Our target is an excisionase family DNA binding domain-containing protein from Bacillota, possibly just one domain of it.

Here is its sequence: MSVPYINYKQLEEFYTIKGTCELFEMSKSELKAACEKYNVQPRQNEIGVYGFVKYDICRLHNLLYYEGRNHDSDVREEDPWA

The binder is an antibody Fv, which starts as: VH: QVQLQESGAEVMKPGASVKISCKATGYSLTSYPLEWVKQRPGHGLEWIGEIKVGNGEQYYNEKFKGKATFTADTSSNTAYMQLSSLTSEDSAVYYCARMPHLEGYWGQGTTLTVSS VL: DIELTQSPATLSVTPGDSVSLSCRASQSIYDFLHWYQQKSHESPRLLIKYASELESGIPSRFSGSGSGTDFTLSINSVETEDFGMYFCQQFMDHLLTFGGGTKLEIK

Structure prediction before any mutation:
């Protein structure tokens, strides 16, 4: 799933996990998978809420923005329901 | 094996238009953004813009708006850049590229010569 | 626009020398900088991504360092195949920009 364009200069300094999902237009499970793939860990802010600082948002977005589907996804599977 | 294969060198007259092709093999153009870059002799590299073939989004460097136009043909897995109203300033090598976060791939370049 | 200033413009060395190439950004770009090599009559070749991550297949004599505004590409013991142009490129802004390049040439 492709993430939308984001102007990094207009980002806030911290986004919750929910806020990041909204920003990237992806589900929590998709965001978790992306974090695992690119080894980006949520952090806690000063009040203990988990999320991502601006650097993490920019880096993860950059990786996802230029991420393609592997070329196997361009080949139609033999499964008629795929 | 991912490859970007560009069309051959072009010699054009001022005022004409030219269309440069970039054929992707080893992946689908709809899966990654594609960048276009200009390199003039003795100058650095200039980003012209980007096309996201999968959803049709296009982003242009303001310097090249009205000069460059991006299109693509998904059936042939080929992207195109048209340059209009050519001048000697358009004489350059033009690259298509897939920018790196896993792997970086560049076409071999298309040399455009605009002569009066 | 984010400007990238590369220095020196030309670097003349003998094979076996170790060298450092500079790239300075007009504003902070974190580590969102790539280094490219371009030999005569070839397209650019990615060397270093995210300022310091060596691209697969690139010899370990190449390394990158820096963050923010000041970045360095280092070549430890230059080989004859290393002569050519070197460019930095930033991707903090969607308006991608490149440095003017450093020419590495044989003394």

The site combines the target's N-terminal loop, M1 to Y5, with helical residues Y8 and K9 and a stretch from K54 to G68, rich in tyrosines. Numbering is sequential along each chain. Binder residues carry the label heavy-chain or light-chain, and unlabelled ones are the target's. Every structure and effect on binding here comes from computation, not experiment. We compare each candidate with the reference, the best design so far.

We begin with heavy-chain K52F and light-chain F91N, which together are predicted to favor binding. In CDR-H2, phenylalanine touches S2 but gives up lysine's hydrogen bond to it. In CDR-L3, asparagine replaces simple packing on N62 with side-chain and backbone hydrogen bonds, and also touches Y66. Pairing two amides plausibly helps, though the substitutions share the credit. This becomes the reference.

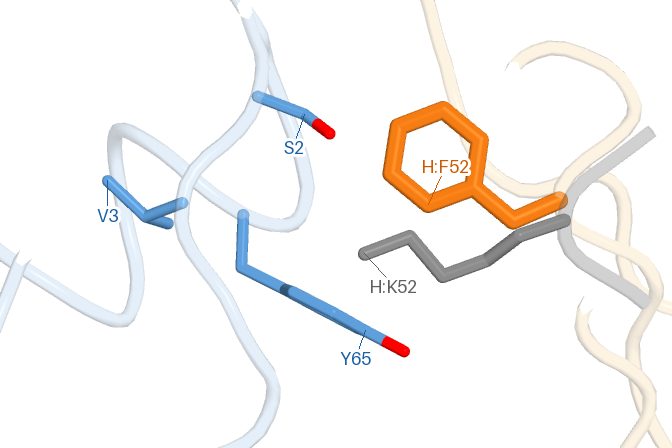
Heavy-chain K52F near S2, V3 and Y65, with the old side chain gray, the new orange and target residues blue. Dashes in these pictures mark polar contacts in a single prediction; the discussion ignores those that don't recur across predictions.

Checked in silico, heavy-chain P100L with light-chain Y50S looks like a major downgrade. The CDR-H3 proline rests against Y66, while the CDR-L2 tyrosine covers R59, N62 and L63 and hydrogen-bonds to N62. Serine keeps a hydroxyl but probably lacks the reach. No reliable complex emerges.

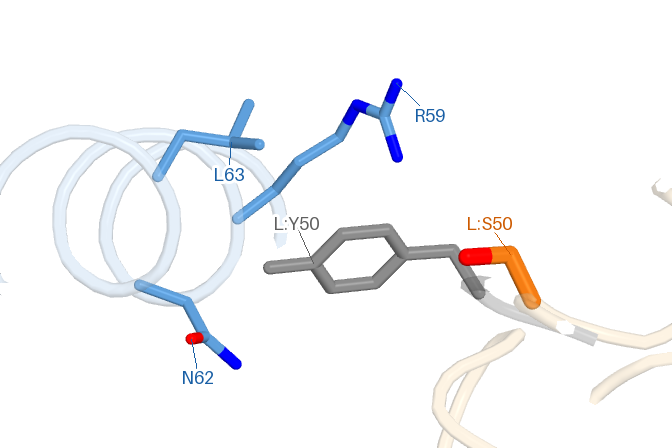
Light-chain Y50S beside R59, N62 and L63.

Heavy-chain S31V with light-chain D31N makes predicted binding much weaker. The CDR-H1 serine only grazes R69, but the CDR-L1 aspartate hydrogen-bonds to Y55 and forms a salt bridge with R59. Asparagine keeps the shape without the charge, a possible cost, though the model cannot place this variant with confidence.

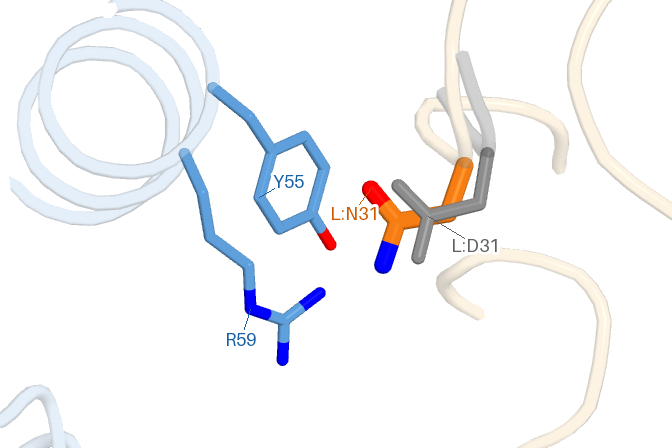
Light-chain D31N, overlaid on the reference pose, near Y55 and R59.

In the mutant carrying light-chain F32P and N91S, modelled binding is sharply diminished. The CDR-L1 phenylalanine spans Y8, C58, R59 and N62, a surface proline can hardly cover, and serine may be too short for asparagine's bonds to N62. The binding mode becomes uncertain.

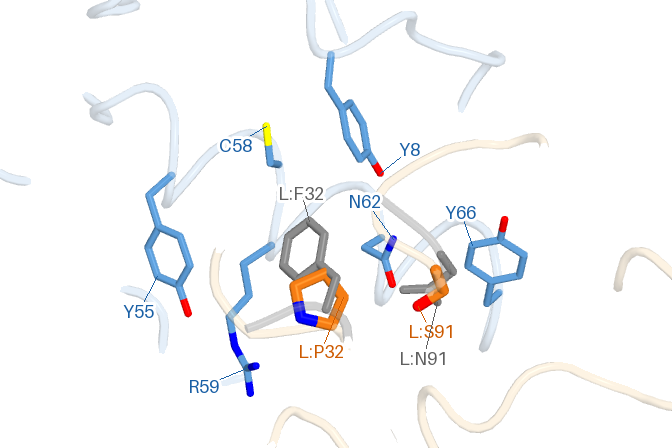
Light-chain F32P and N91S, overlaid on the reference pose, with Y8, C58, R59, N62 and Y66.

Heavy-chain P100R with light-chain Y50V is predicted to strongly disfavor binding. Again we have no dependable pose. Arginine puts a long, charged chain where a compact ring meets Y66, and valine offers N62 no hydrogen bond. These two positions have changed together both times, so we cannot separate their effects.

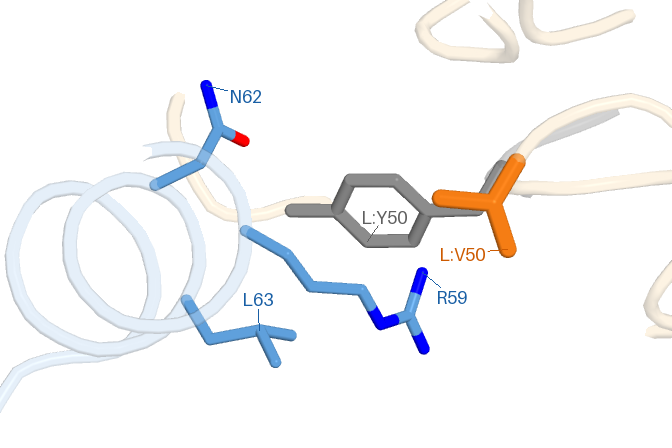
Light-chain Y50V, overlaid on the reference pose, near R59, N62 and L63.

Light-chain Y30L with L96V looks, in silico, like a steep downgrade. The new CDR-L1 leucine still touches Y55 and C58, as tyrosine did, and the CDR-L3 valine loses only a glancing contact with Y66. Elsewhere, light-chain D93 gains a bond to the Y8 backbone, while heavy-chain P33 leaves Y65 and heavy-chain F52 leaves S2. The local contacts don't explain so large a drop.

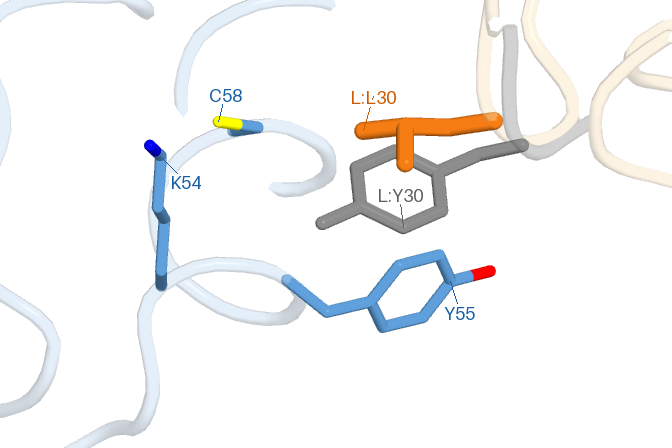
Light-chain Y30L beside K54, Y55 and C58.

Heavy-chain P100Y with light-chain D31L leaves expected binding far weaker, with no convincing complex. Leucine can neither hydrogen-bond to Y55 nor pair with R59, and replacing the proline beside Y66 may loosen CDR-H3. Either could be responsible.

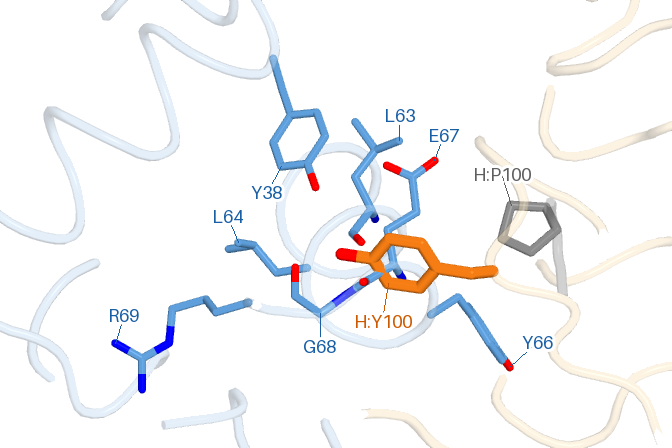
Heavy-chain P100Y, overlaid on the reference pose, near L63, Y66 and E67.

For the light-chain mutant Y30V plus Y50F, predicted binding is greatly diminished. Valine keeps Y55 but loses C58. Phenylalanine keeps R59 and L63 but, lacking a hydroxyl, lets go of N62, which bonds to heavy-chain H101 instead. The pose shifts, and heavy-chain contacts with S2, Y65 and G68 fall away. Perhaps the two tyrosines help position the whole antibody.

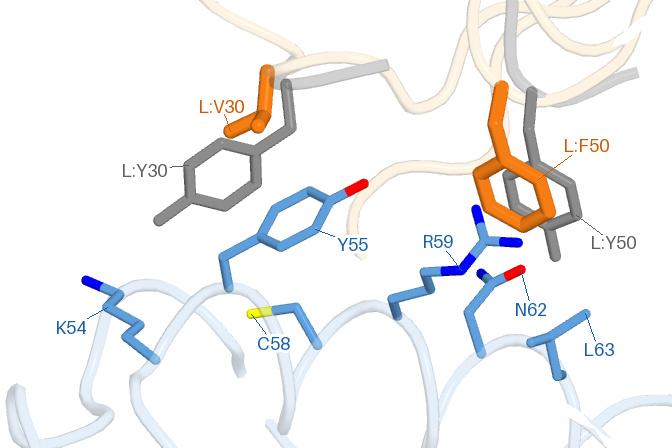
Light-chain Y30V and Y50F with Y55, C58, R59, N62 and L63.

Together, heavy-chain L29I and light-chain M92Y favor binding in the model. Neither leucine nor isoleucine makes a lasting target contact from CDR-H1. In CDR-L3, tyrosine lies against Y8, as methionine did. An aromatic ring may suit that aromatic neighbor better, but the contacts leave the gain unexplained. We carry both forward in the new reference.

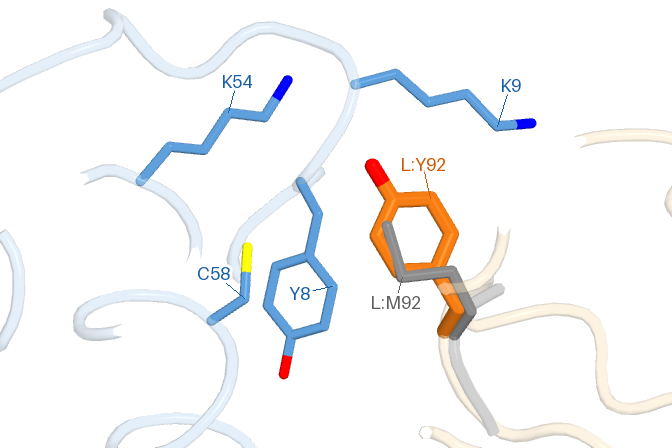
Light-chain M92Y near Y8, K9, K54 and C58.

Run in silico, heavy-chain F52Y with light-chain Y30R comes out as a severe downgrade. One adds a hydroxyl to the ring touching S2 and Y65. The other replaces the ring on Y55 and C58 with a positive charge, possibly unwelcome near K54 and R59. With no trustworthy pose, that remains a guess.

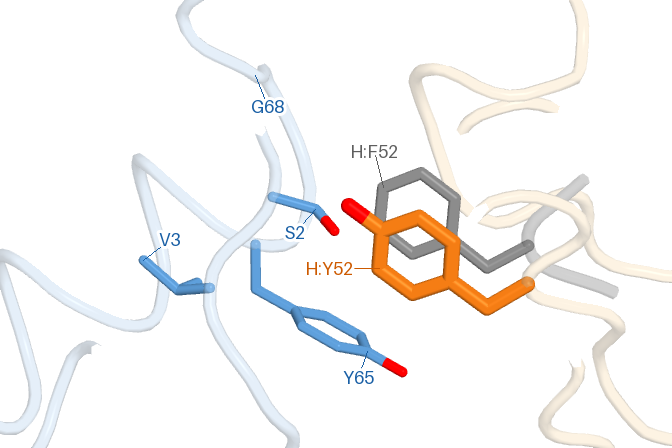
Heavy-chain F52Y near S2, V3, Y65 and G68.

Heavy-chain E50W with light-chain F32V makes computed binding much weaker. The CDR-H2 glutamate accepts a hydrogen bond from Y65, a role bulky tryptophan cannot fill, and valine probably covers less of the patch from Y8 to N62. The model finds no settled arrangement.

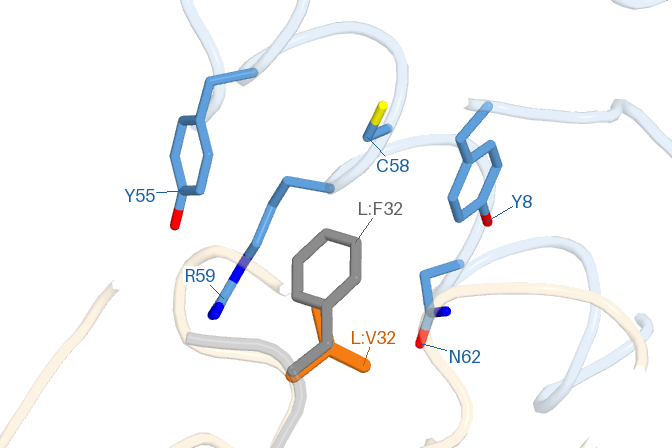
Light-chain F32V, overlaid on the reference pose, with Y8, C58, R59 and N62.

Next is the light-chain mutant Y30S plus H94P, and predicted binding is heavily diminished. It removes the ring on Y55 and C58 along with the CDR-L3 histidine against Y5. Lost packing or a distorted loop could account for this, but the pose is too uncertain to tell.

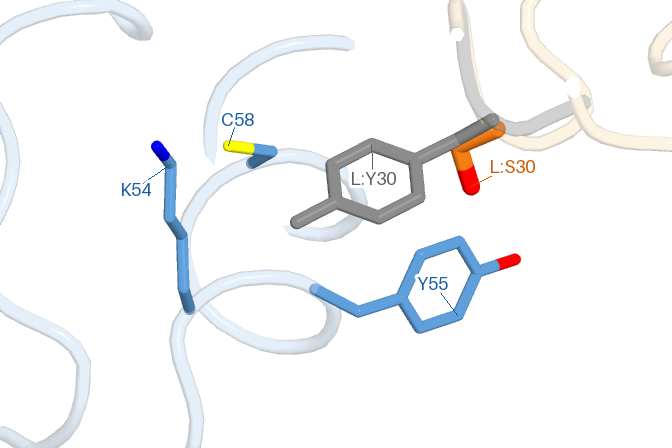
Light-chain Y30S, overlaid on the reference pose, near K54, Y55 and C58.

Heavy-chain F52K with M99L is predicted to favor binding. The restored lysine keeps phenylalanine's contact with Y65 and hydrogen-bonds to S2 and the V3 backbone. In CDR-H3, leucine only brushes Y66, like methionine before it. A flexible donor seems well matched to the target's N-terminal loop, although leucine may contribute too. This is now the reference.

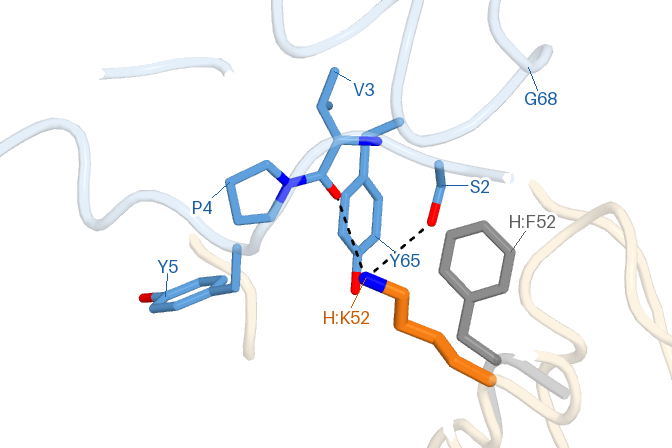
Heavy-chain F52K beside S2, V3 and Y65.

Checked computationally, light-chain K49G with Y92P looks like a large downgrade. Glycine removes a framework salt bridge to E67. Proline merely skims Y8 and N62, where tyrosine pressed against Y8 and K9, and neighboring light-chain N91 loses a hydrogen bond to N62. New bonds to the backbones of Y8 and E67 apparently do not compensate.

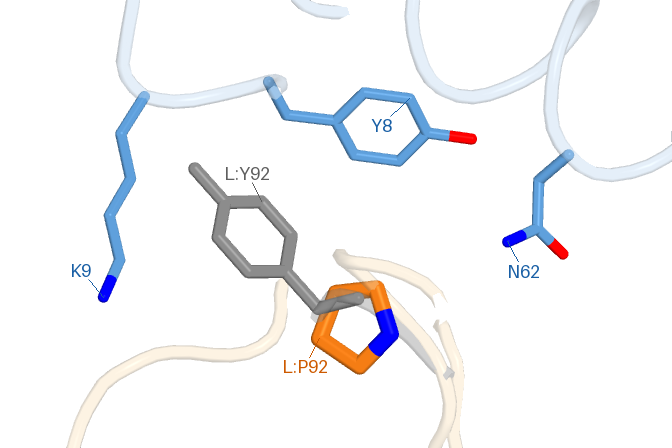
Light-chain Y92P with Y8, K9 and N62.

Heavy-chain S31T with light-chain D31L makes predicted binding far weaker. Threonine, like serine, hardly meets the target. Leucine stays against Y55 but loses aspartate's hydrogen bond. Light-chain Y30, F32 and K49 also lose C58, Y8 and E67 respectively, despite gains at light-chain H94. The aspartate may help hold this surface in register.

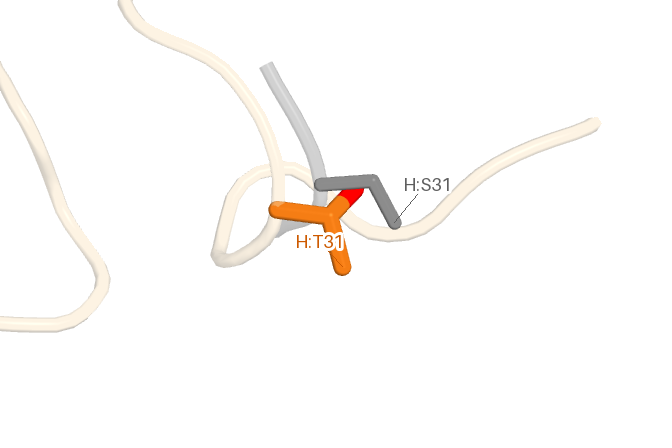
Heavy-chain S31T, with no target residue close enough to be drawn.

The best design, then, is the reference reached with heavy-chain F52K and M99L: VH: QVQLQESGAEVMKPGASVKISCKATGYSITSYPLEWVKQRPGHGLEWIGEIKVGNGEQYYNEKFKGKATFTADTSSNTAYMQLSSLTSEDSAVYYCARLPHLEGYWGQGTTLTVSS VL: DIELTQSPATLSVTPGDSVSLSCRASQSIYDFLHWYQQKSHESPRLLIKYASELESGIPSRFSGSGSGTDFTLSINSVETEDFGMYFCQQNYDHLLTFGGGTKLEIK

It differs from the start by heavy-chain L29I and M99L and light-chain F91N and M92Y. Its modelled interface is confident, and its predicted binding is far better than the starting design's.

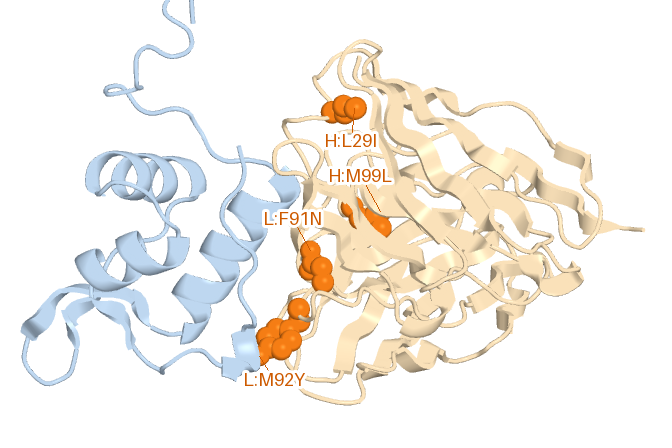
The final complex, target pale blue and binder pale orange, with side chains that differ from the start as orange spheres.

So what does this target want? Since substitutions came in pairs, each preference is an inference. The predictions favor aromatic rings at light-chain 30, 32 and 92, covering Y55, C58, Y8 and K9. Around N62 they favor hydrogen bonding, from tyrosine at light-chain 50 and asparagine at light-chain 91. They favor keeping light-chain D31 for Y55, light-chain K49 opposite E67 and light-chain H94 by Y5 and Y65. Light-chain E53, never varied, pairs with R59. The favored heavy-chain residues are glutamate at 50 for Y65, lysine at 52 for S2 and V3, and proline at 100 against Y66. What the predictions discourage is shrinking those rings, stripping away the charged and hydrogen-bonding groups, or introducing proline into the light-chain contact loops.